Side-chain replacements in a minibinder against an EIIA component

Our target was the ascorbate-specific PTS system EIIA component from Erysipelothrix sp.

Target sequence: MLLEKIIDGGLYQFIDTEVTSWEEAIKISCEPLVREGIVDETYAQQLIDQVNEHGPYIVLLPNLAMPHTSQNAQGVTDTAIAFTRFKKPVSFTPGDETKDAQVFFTLAAANETKHLENMAGLFEMLSEEDTLSQVMEAQNLGDLQNIVATLKKHLI

Starting minibinder, 90 residues: MNATIKLLKKIIKRLKKLLKKISKSKSNKKKKKEILAFFAQFLPYLSDFARKRLEKKIDDDDDDEEIEKYFELFDELDEVEKELIEALNQ

Predicted complex (target, then binder):
């Protein structure tokens, strides 16, 4: 179960400081992955470069970003997803609030197959009834643990 | 069976089940459309992944049976996309 793996791996953070740029938000969102040796220090800049080239394609739902590369990235040695919640929504496009995001699921994958599995798993979890709302409202680890408990009741 | 084809078939099967579950949900219309729009953003990743693998198989002069399986996957993806569009228009 995806969210349980995030919790068990310590790949979550709740940021209580204001972040003034989307570039810094991406760097912060990668920190759990760098800390655990899943990606190297270049990964955040690779993501920033793709957003600069292609626009904020990573904002896939209102208030939710899924930083990921469109192809195999350099410096990735394992496969994982990290969760980050910022204190306030981060603006990717000045004047366009539809590109604001407060919750980040930052993806890293060792190959394209693992990347597809990550995307599919995240998409399926967030599409479960009430799960998206619960994720968007989560303020601490206890809230994430409650979401996992709820999802386990529906596995039967 | 090719491991990639097996993975794609498994994901497509799960997406079909999820789409039916969303369509039958008692959630309000706005909430359904948000989830379906998110669903819709995932389909291009699947299609692109399958297309790149098919192109590689053709270039490598691989098994015609495997190539035919990729065409079957594209037919299934087209079906999912059609069902998604119908759901979004409700």
């Amino acid at each position: 179960m995806l969210l349980e793996k995030i919790i068990d791996g310590g790949l979550y953070q709740f940021i209580d400081t204001e972040v003034t740029s989307w570039e810094e938000a991406i760097k912060i969102s990668c920190e759990p992955l760098v800390r655990e040796g899943i990606v190297d220090e270049t990964y955040a800049q690779q993501l920033i470069d793709q957003v600069n080239e292609h626009g904020p394609y990573i904002v896939l739902l209102p208030n939710l970003a899924m930083p990921h590369t469109s192809q195999n990235a350099q410096g990735v040695t394992d496969t994982a997803i990290a969760f980050t919640r910022f204190k306030k929504p981060v603006s990717f496009t000045p004047g366009d609030e539809t590109k604001d995001a407060q919750v980040f699921f930052t993806l890293a994958a060792a190959n394209e197959t693992k990347h597809l599995e990550n995307m599919a798993g995240l998409f399926e979890m967030l599409s479960e009834e009430d799960t998206l709302s619960q994720v968007m409202e989560a303020q601490n680890l206890g809230d994430l643990q409650n979401i996992v408990a709820t999802l386990k009741k529906h596995l039967i | 069976m090719n491991a990639t084809i097996k993975l794609l078939k498994k994901i497509i099967k799960r997406l079909k089940k999820l789409l039916k579950k969303i369509s039958k949900s008692k959630s309000n219309k706005k909430k359904k459309k948000e989830i379906l729009a998110f669903f819709a953003q995932f389909l291009p990743y699947l299609s692109d992944f399958a297309r790149k693998r098919l192109e590689k198989k053709i270039d490598d002069d691989d098994d015609d049976e495997e190539i035919e399986k990729y065409f079957e996957l594209f037919d299934e993806l087209d079906e999912v996309e059609k069902e998604l569009i119908e759901a979004l228009n409700q």

Every structure and outcome here reflects a computed prediction of the interface, and none was measured in a laboratory.

We begin with I11F+K21Y+Y45S in the binder: a probable impairment of binding, and a large one. The binder's I11 had rested against the target's L116 and A120, K21 had formed a salt bridge with target E128, and Y45 had hydrogen-bonded to target H68 while touching M119. The variant could not be placed reliably, so there were no new contacts to inspect. Crowding at position 11, the lost charge and the lost ring were all plausible causes. The starting design remained the running best.

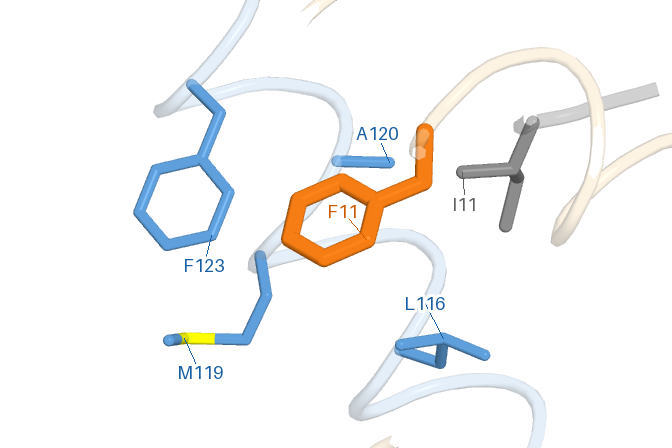
Binder replacement I11F, with the old side chain in gray, the new one in orange, and target L116, M119, A120 and F123 in blue. These views use one predicted model apiece and draw its polar contacts as dashes; the description keeps to bonds found in a majority of the models.

Carrying L8Y+K31H+I35Y, the binder was predicted to attach far less firmly. Its Y8 leaned on target L116, while position 31 exchanged a salt bridge with target D130 for a hydrogen bond to S133. Position 35 moved its contact from target S127 to L132. Perhaps a tyrosine ring fitted poorly where isoleucine had sat, but this trial could not separate the replacements, and all were dropped.

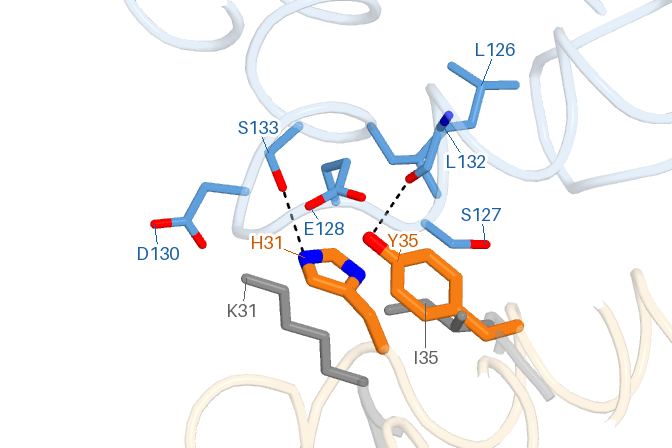
Binder replacements I35Y+K31H beside target S127, D130, L132 and S133.

Judged against the running best, E34D conferred essentially no change in predicted binding. On the binder's second helix, E34 had only grazed target L61. Aspartate, with the same charge on a shorter side chain, lay against target P62, while binder L18 lost touch with target E124. The replacement was not kept.

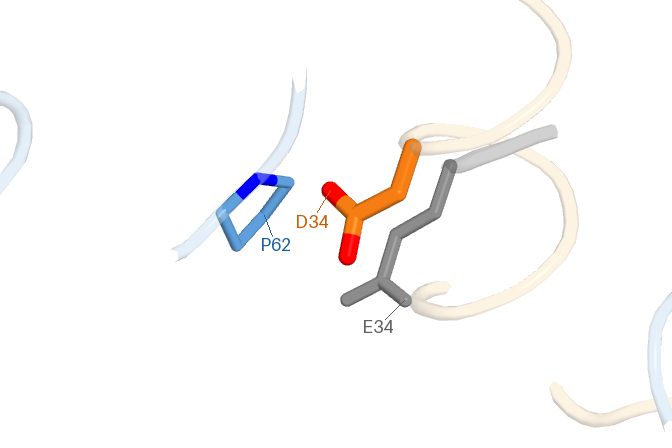
Binder replacement E34D beside target P62.

The next change was L15V+K31E+F39L, and the modelled hold was looser. The binder's V15 and L39 both reached target F123, where their predecessors had made little or no contact. At position 31, the salt bridge with target D130 gave way to a hydrogen bond to its backbone, leaving two negative charges close together. It would be tempting to blame repulsion, but the charge reversal was not tested alone. The set was discarded.

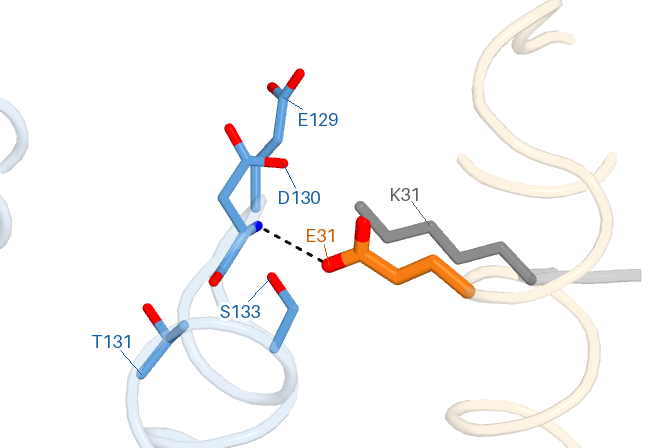
Binder replacement K31E near target E129, D130, T131 and S133.

F38M+Q41I+F49L was a probable wash. The binder's F38 had nestled among target L60, L61, M66, F123 and L126, and methionine retained L61, F123 and L126. Binder I41 still touched target L60, although it could not make glutamine's hydrogen bond to that backbone. Binder L49 kept target L116 but let go of E112 and T113, while binder K52 gained a salt bridge with E112. These nonpolar surfaces seemed to accept other hydrophobic shapes, though nothing was carried forward.

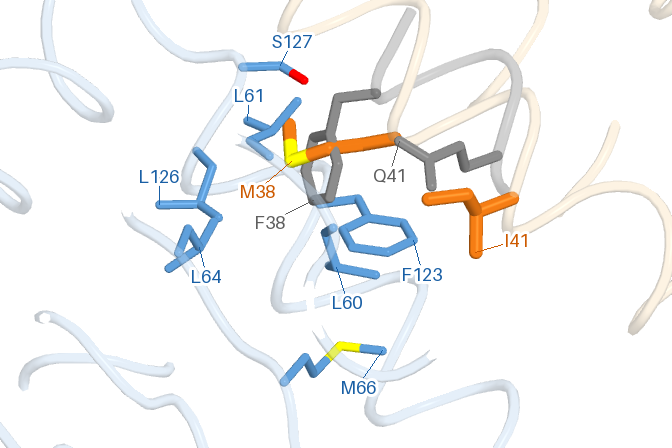
Binder replacements F38M+Q41I among target L60, L61, M66, F123 and L126.

With L7S+L8F+Q41W, the binder was expected to attach less firmly. Position 7 moved from target E117 to T113, and binder F8 met target L116. Tryptophan at 41 gave up the backbone hydrogen bond to target L60 and spread across L60, M66, H68 and M119. Meanwhile, binder F38 lost target L61 and L126, and binder I11 lost target A120. The large ring may have gained its contacts at a neighbor's expense. The running best stood.

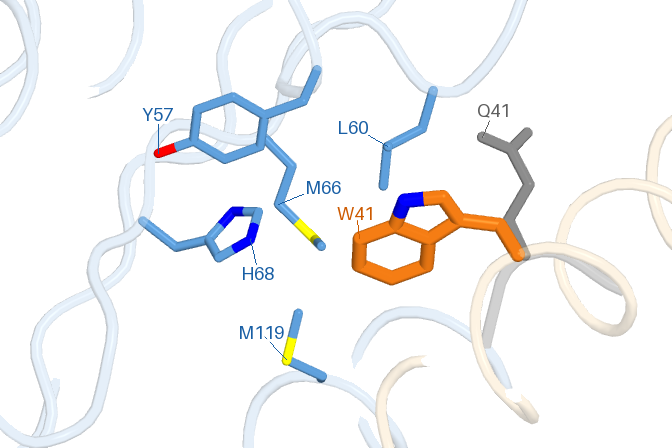
Binder replacement Q41W with target L60, M66, H68 and M119.

Set against the running best, L15Y left predicted binding about the same. Neither leucine nor tyrosine at this position on the first helix made a lasting contact with the target, which may explain the indifference. Elsewhere, binder F39 picked up target S127 and binder F38 lost target M66. Leucine stayed.

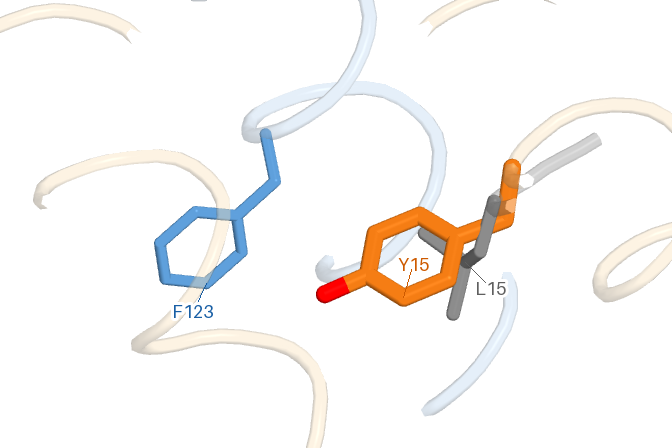
Binder replacement L15Y with target F123.

Then came L7E+F38V+F39R, and the computed hold was far looser. The binder's L7 had touched target E117, its F38 had filled the hydrophobic patch around target L60 and F123, and its F39 had brushed that same F123. No dependable arrangement of the complex emerged. Chemistry suggested several possible problems: an acid beside an acid, a valine too short for the patch, and a charge at its nonpolar edge. None of these replacements was retained.

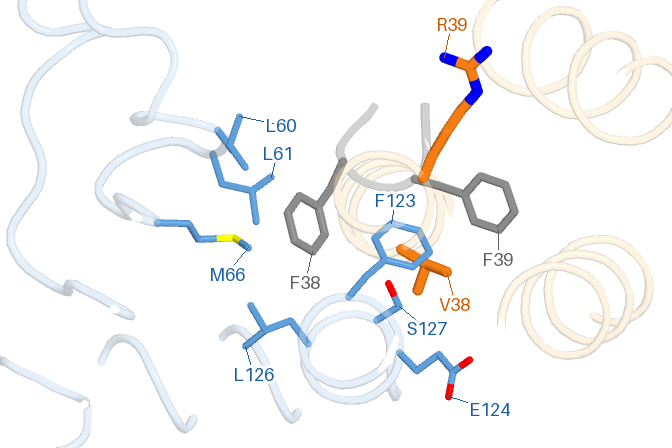
Binder replacements F38V+F39R, laid onto the earlier design's pose, with target L60, L61, F123 and L126.

K56R was a probable improvement. Neither the lysine nor the arginine, on the binder's second helix, held a steady contact with the target, and both were positively charged. The contacts did not explain the gain. This variant became the running best, so the following trials carried R56.

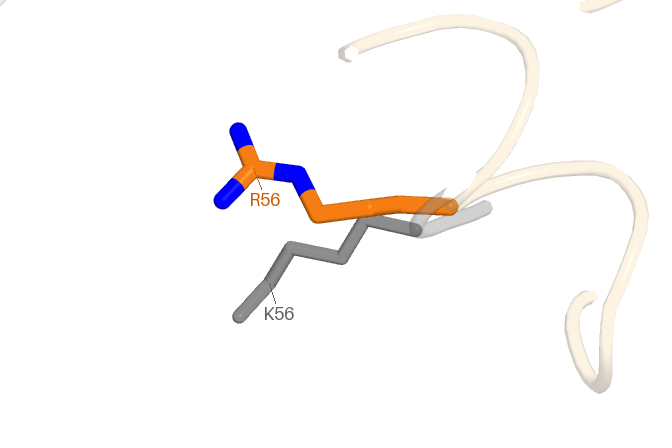
Binder replacement K56R, with no target residue close enough to be drawn.

Carrying K21E+I22M+F42K, the binder was predicted to attach much less firmly. Its F42 had been seated among target L116, M119, A120 and F123, its K21 had paired with target E128, and its I22 had skimmed target S127. The variant had no trustworthy placement. Burying lysine in a hydrophobic site is generally costly, as is turning an attraction into a repulsion, so either could have contributed. The set was rejected.

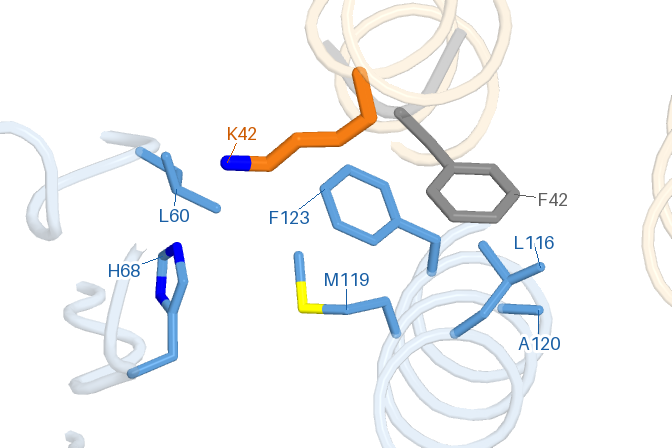
Binder replacement F42K, laid onto the earlier design's pose, with target L116, M119, A120 and F123.

Judged against the running best, K31E+A37T+F38L conferred improved predicted binding. The binder's T37 reached target L61, which alanine had not, and its L38 retained target L60, L61, F123 and L126 while giving up L64 and M66. Binder E34 also settled against target L61 and L132, although binder I11 drew back from target L116 and A120.

Notice that E31 again traded the salt bridge with target D130 for a backbone hydrogen bond and a nearby like charge. The same replacement had now appeared in both a loss and a gain, so its companions presumably mattered, perhaps here through a better fit around target L61. The whole set entered the running best.

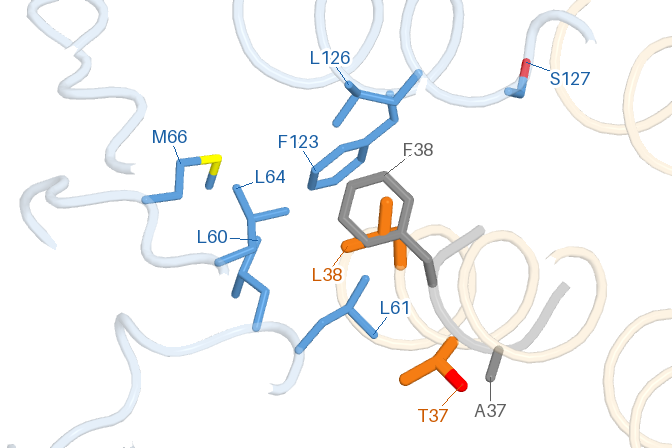
Binder replacements F38L+A37T among target L60, L61, F123 and L126.

The change after that was L18R+E34Q+Q41K, and the modelled hold was tighter. The binder's L18 had simply leaned on target E124, whereas arginine hydrogen-bonded to target S127 and formed a salt bridge with E128. Binder Q34 and K41 preserved their predecessors' contacts, while binder E31 lost its hydrogen bond to target D130. Each replacement made the binder more positive, which plausibly suited this acidic region of the target. R18 offered the most visible explanation, but it was not isolated. All were carried forward.

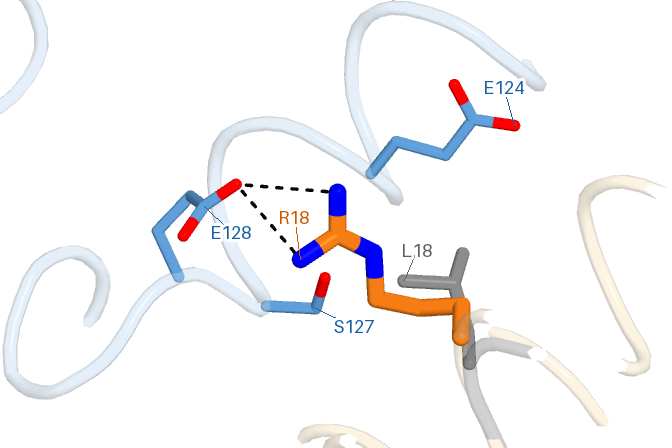
Binder replacement L18R beside target E124, S127 and E128.

R14K+K52R+F71K came out as a probable wash. The binder's R14 had bridged to both E117 and E124 of the target, and lysine kept only E124. Arginine at 52 maintained the salt bridge with target E112, and position 71, on the binder's third helix, made no steady contact either way. Binder I11 regained target L116 and A120, possibly offsetting the lost bridge. The running best was unchanged.

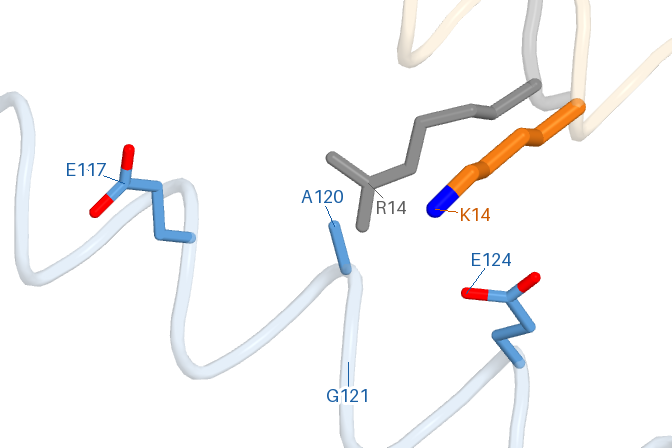
Binder replacement R14K with target E117, A120, G121 and E124.

With I11V+E31N+L38N, the binder was expected to attach far less firmly. Its L38 had touched target L60, L61, F123 and L126, but asparagine kept only L61. Binder V11 met target A120, while N31 lost target L132 and merely grazed E129. The whole binder shifted, and its Q34 and T37 came away from target L61. Asparagine is close to leucine in size, so polarity in a hydrophobic patch was a reasonable suspect, though not a proven one. The set was dropped.

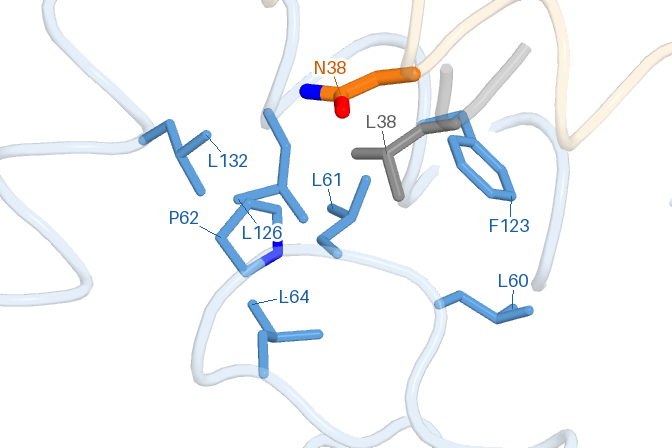
Binder replacement L38N among target L60, L61, F123 and L126.

Compared with the running best, R14K+R18E+I35L conferred diminished predicted binding. The binder's E18 still hydrogen-bonded to target S127, but the salt bridge was gone and its negative charge sat near target E124 and E128. Binder K14 again lacked the bridge to target E117, and L35 kept target S127 and L132 but lost L126. Since R14K had been tolerated in other company, suspicion fell more on repulsion at 18 or the altered shape at 35. Nothing was kept.

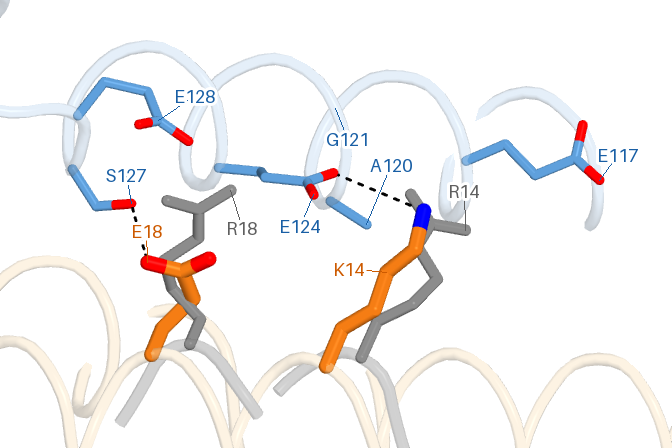
Binder replacements R18E+R14K with target E117, E124, S127 and E128.

For R18L+S27R+I35F, the computed hold was much looser. Leucine at 18 lay against target F123, E124 and S127 without arginine's polar bonds. In the binder's loop, position 27 moved its hydrogen bond from the backbone of target D130 to that of S127. Binder F35 kept target L126 and S127 but lost L132, and binder K52 lost its bridge to target E112. Once again a ring at 35 accompanied a large setback, hinting at limited room there. These replacements were set aside.

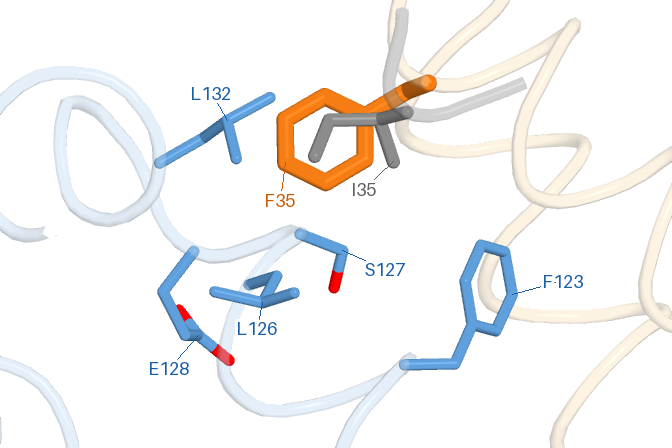
Binder replacement I35F beside target F123, L126, S127 and L132.

K52R on its own was a probable wash. Lysine and arginine both formed the salt bridge with target E112, suggesting that either positive side chain could serve. The running best kept its lysine.

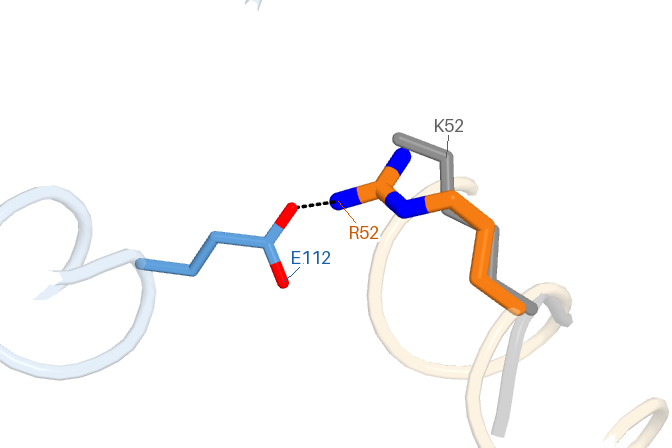
Binder replacement K52R beside target E112.

Carrying I22V+S25Y+L38I, the binder was predicted to attach about as firmly as before. Position 22 only brushed target S127 with either side chain. In the loop, binder S25 had scarcely reached target E129, whereas tyrosine lay along S127, E128 and E129 and hydrogen-bonded to the S127 backbone. Binder I38 kept target L61 and F123 but lost L60 and L126. Gains at the rim may have balanced losses in the hydrophobic patch, and the set was not adopted.

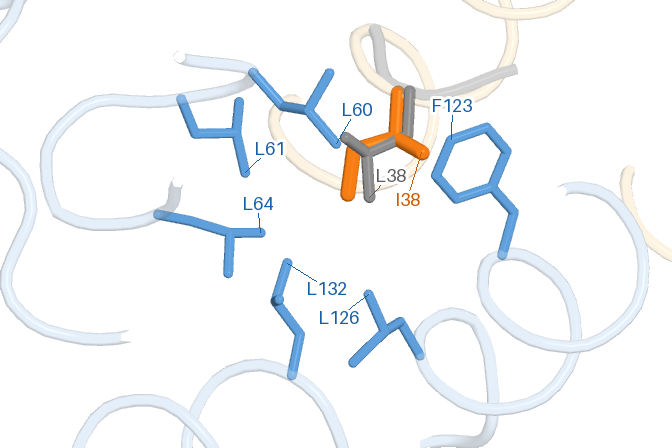
Binder replacement L38I among target L60, L61, F123 and L126.

The best design overall therefore carried L18R+K31E+E34Q+A37T+F38L+Q41K+K56R. Its predicted binding was far better than that of the start, and its interface was modelled with confidence.

Final sequence: MNATIKLLKKIIKRLKKRLKKISKSKSNKKEKKQILTLFAKFLPYLSDFARKRLERKIDDDDDDEEIEKYFELFDELDEVEKELIEALNQ

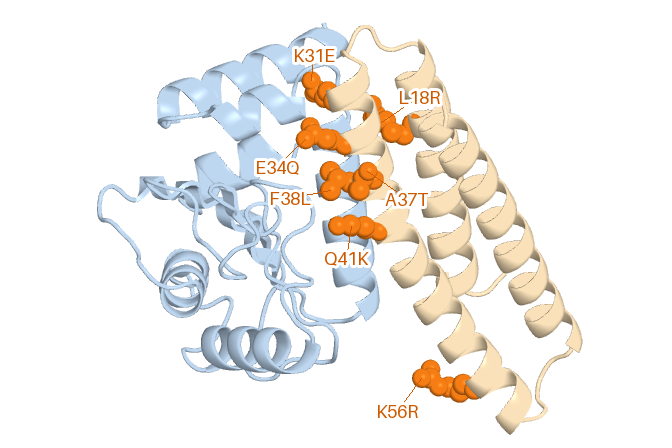
The whole final complex, with the target in pale blue, the binder in pale orange, and side chains that differ from the start as orange spheres.

So what did this target want? The predictions favored a hydrophobic face on the binder's second helix. Position 38 met target L60, L61, F123 and L126 with leucine, and phenylalanine, methionine and isoleucine also appeared tolerable. Binder I35 fitted against target L126, S127 and L132, binder F42 covered target M119, A120 and F123, and binder Y45 offered a ring and a hydrogen bond to target H68. On either side, binder L46 and F49 covered target L116, while binder Q34, T37 and K41 lined the target loop at L60 and L61.

Around that core, the predictions favored positive side chains facing the target's acids: binder R14 toward E117 and E124, R18 and K21 toward E128, and lysine or arginine at 52 toward E112. They also favored R56, for no visible reason, and tolerated E31 beside target D130.

They disfavored designs with polar or charged residues at 38 or 42, small side chains such as valine at 38 or serine at 45, aromatic rings at 35, and acids at 18 or 21. Each of those warnings came from replacements made in combination, so each remains an inference about predicted binding.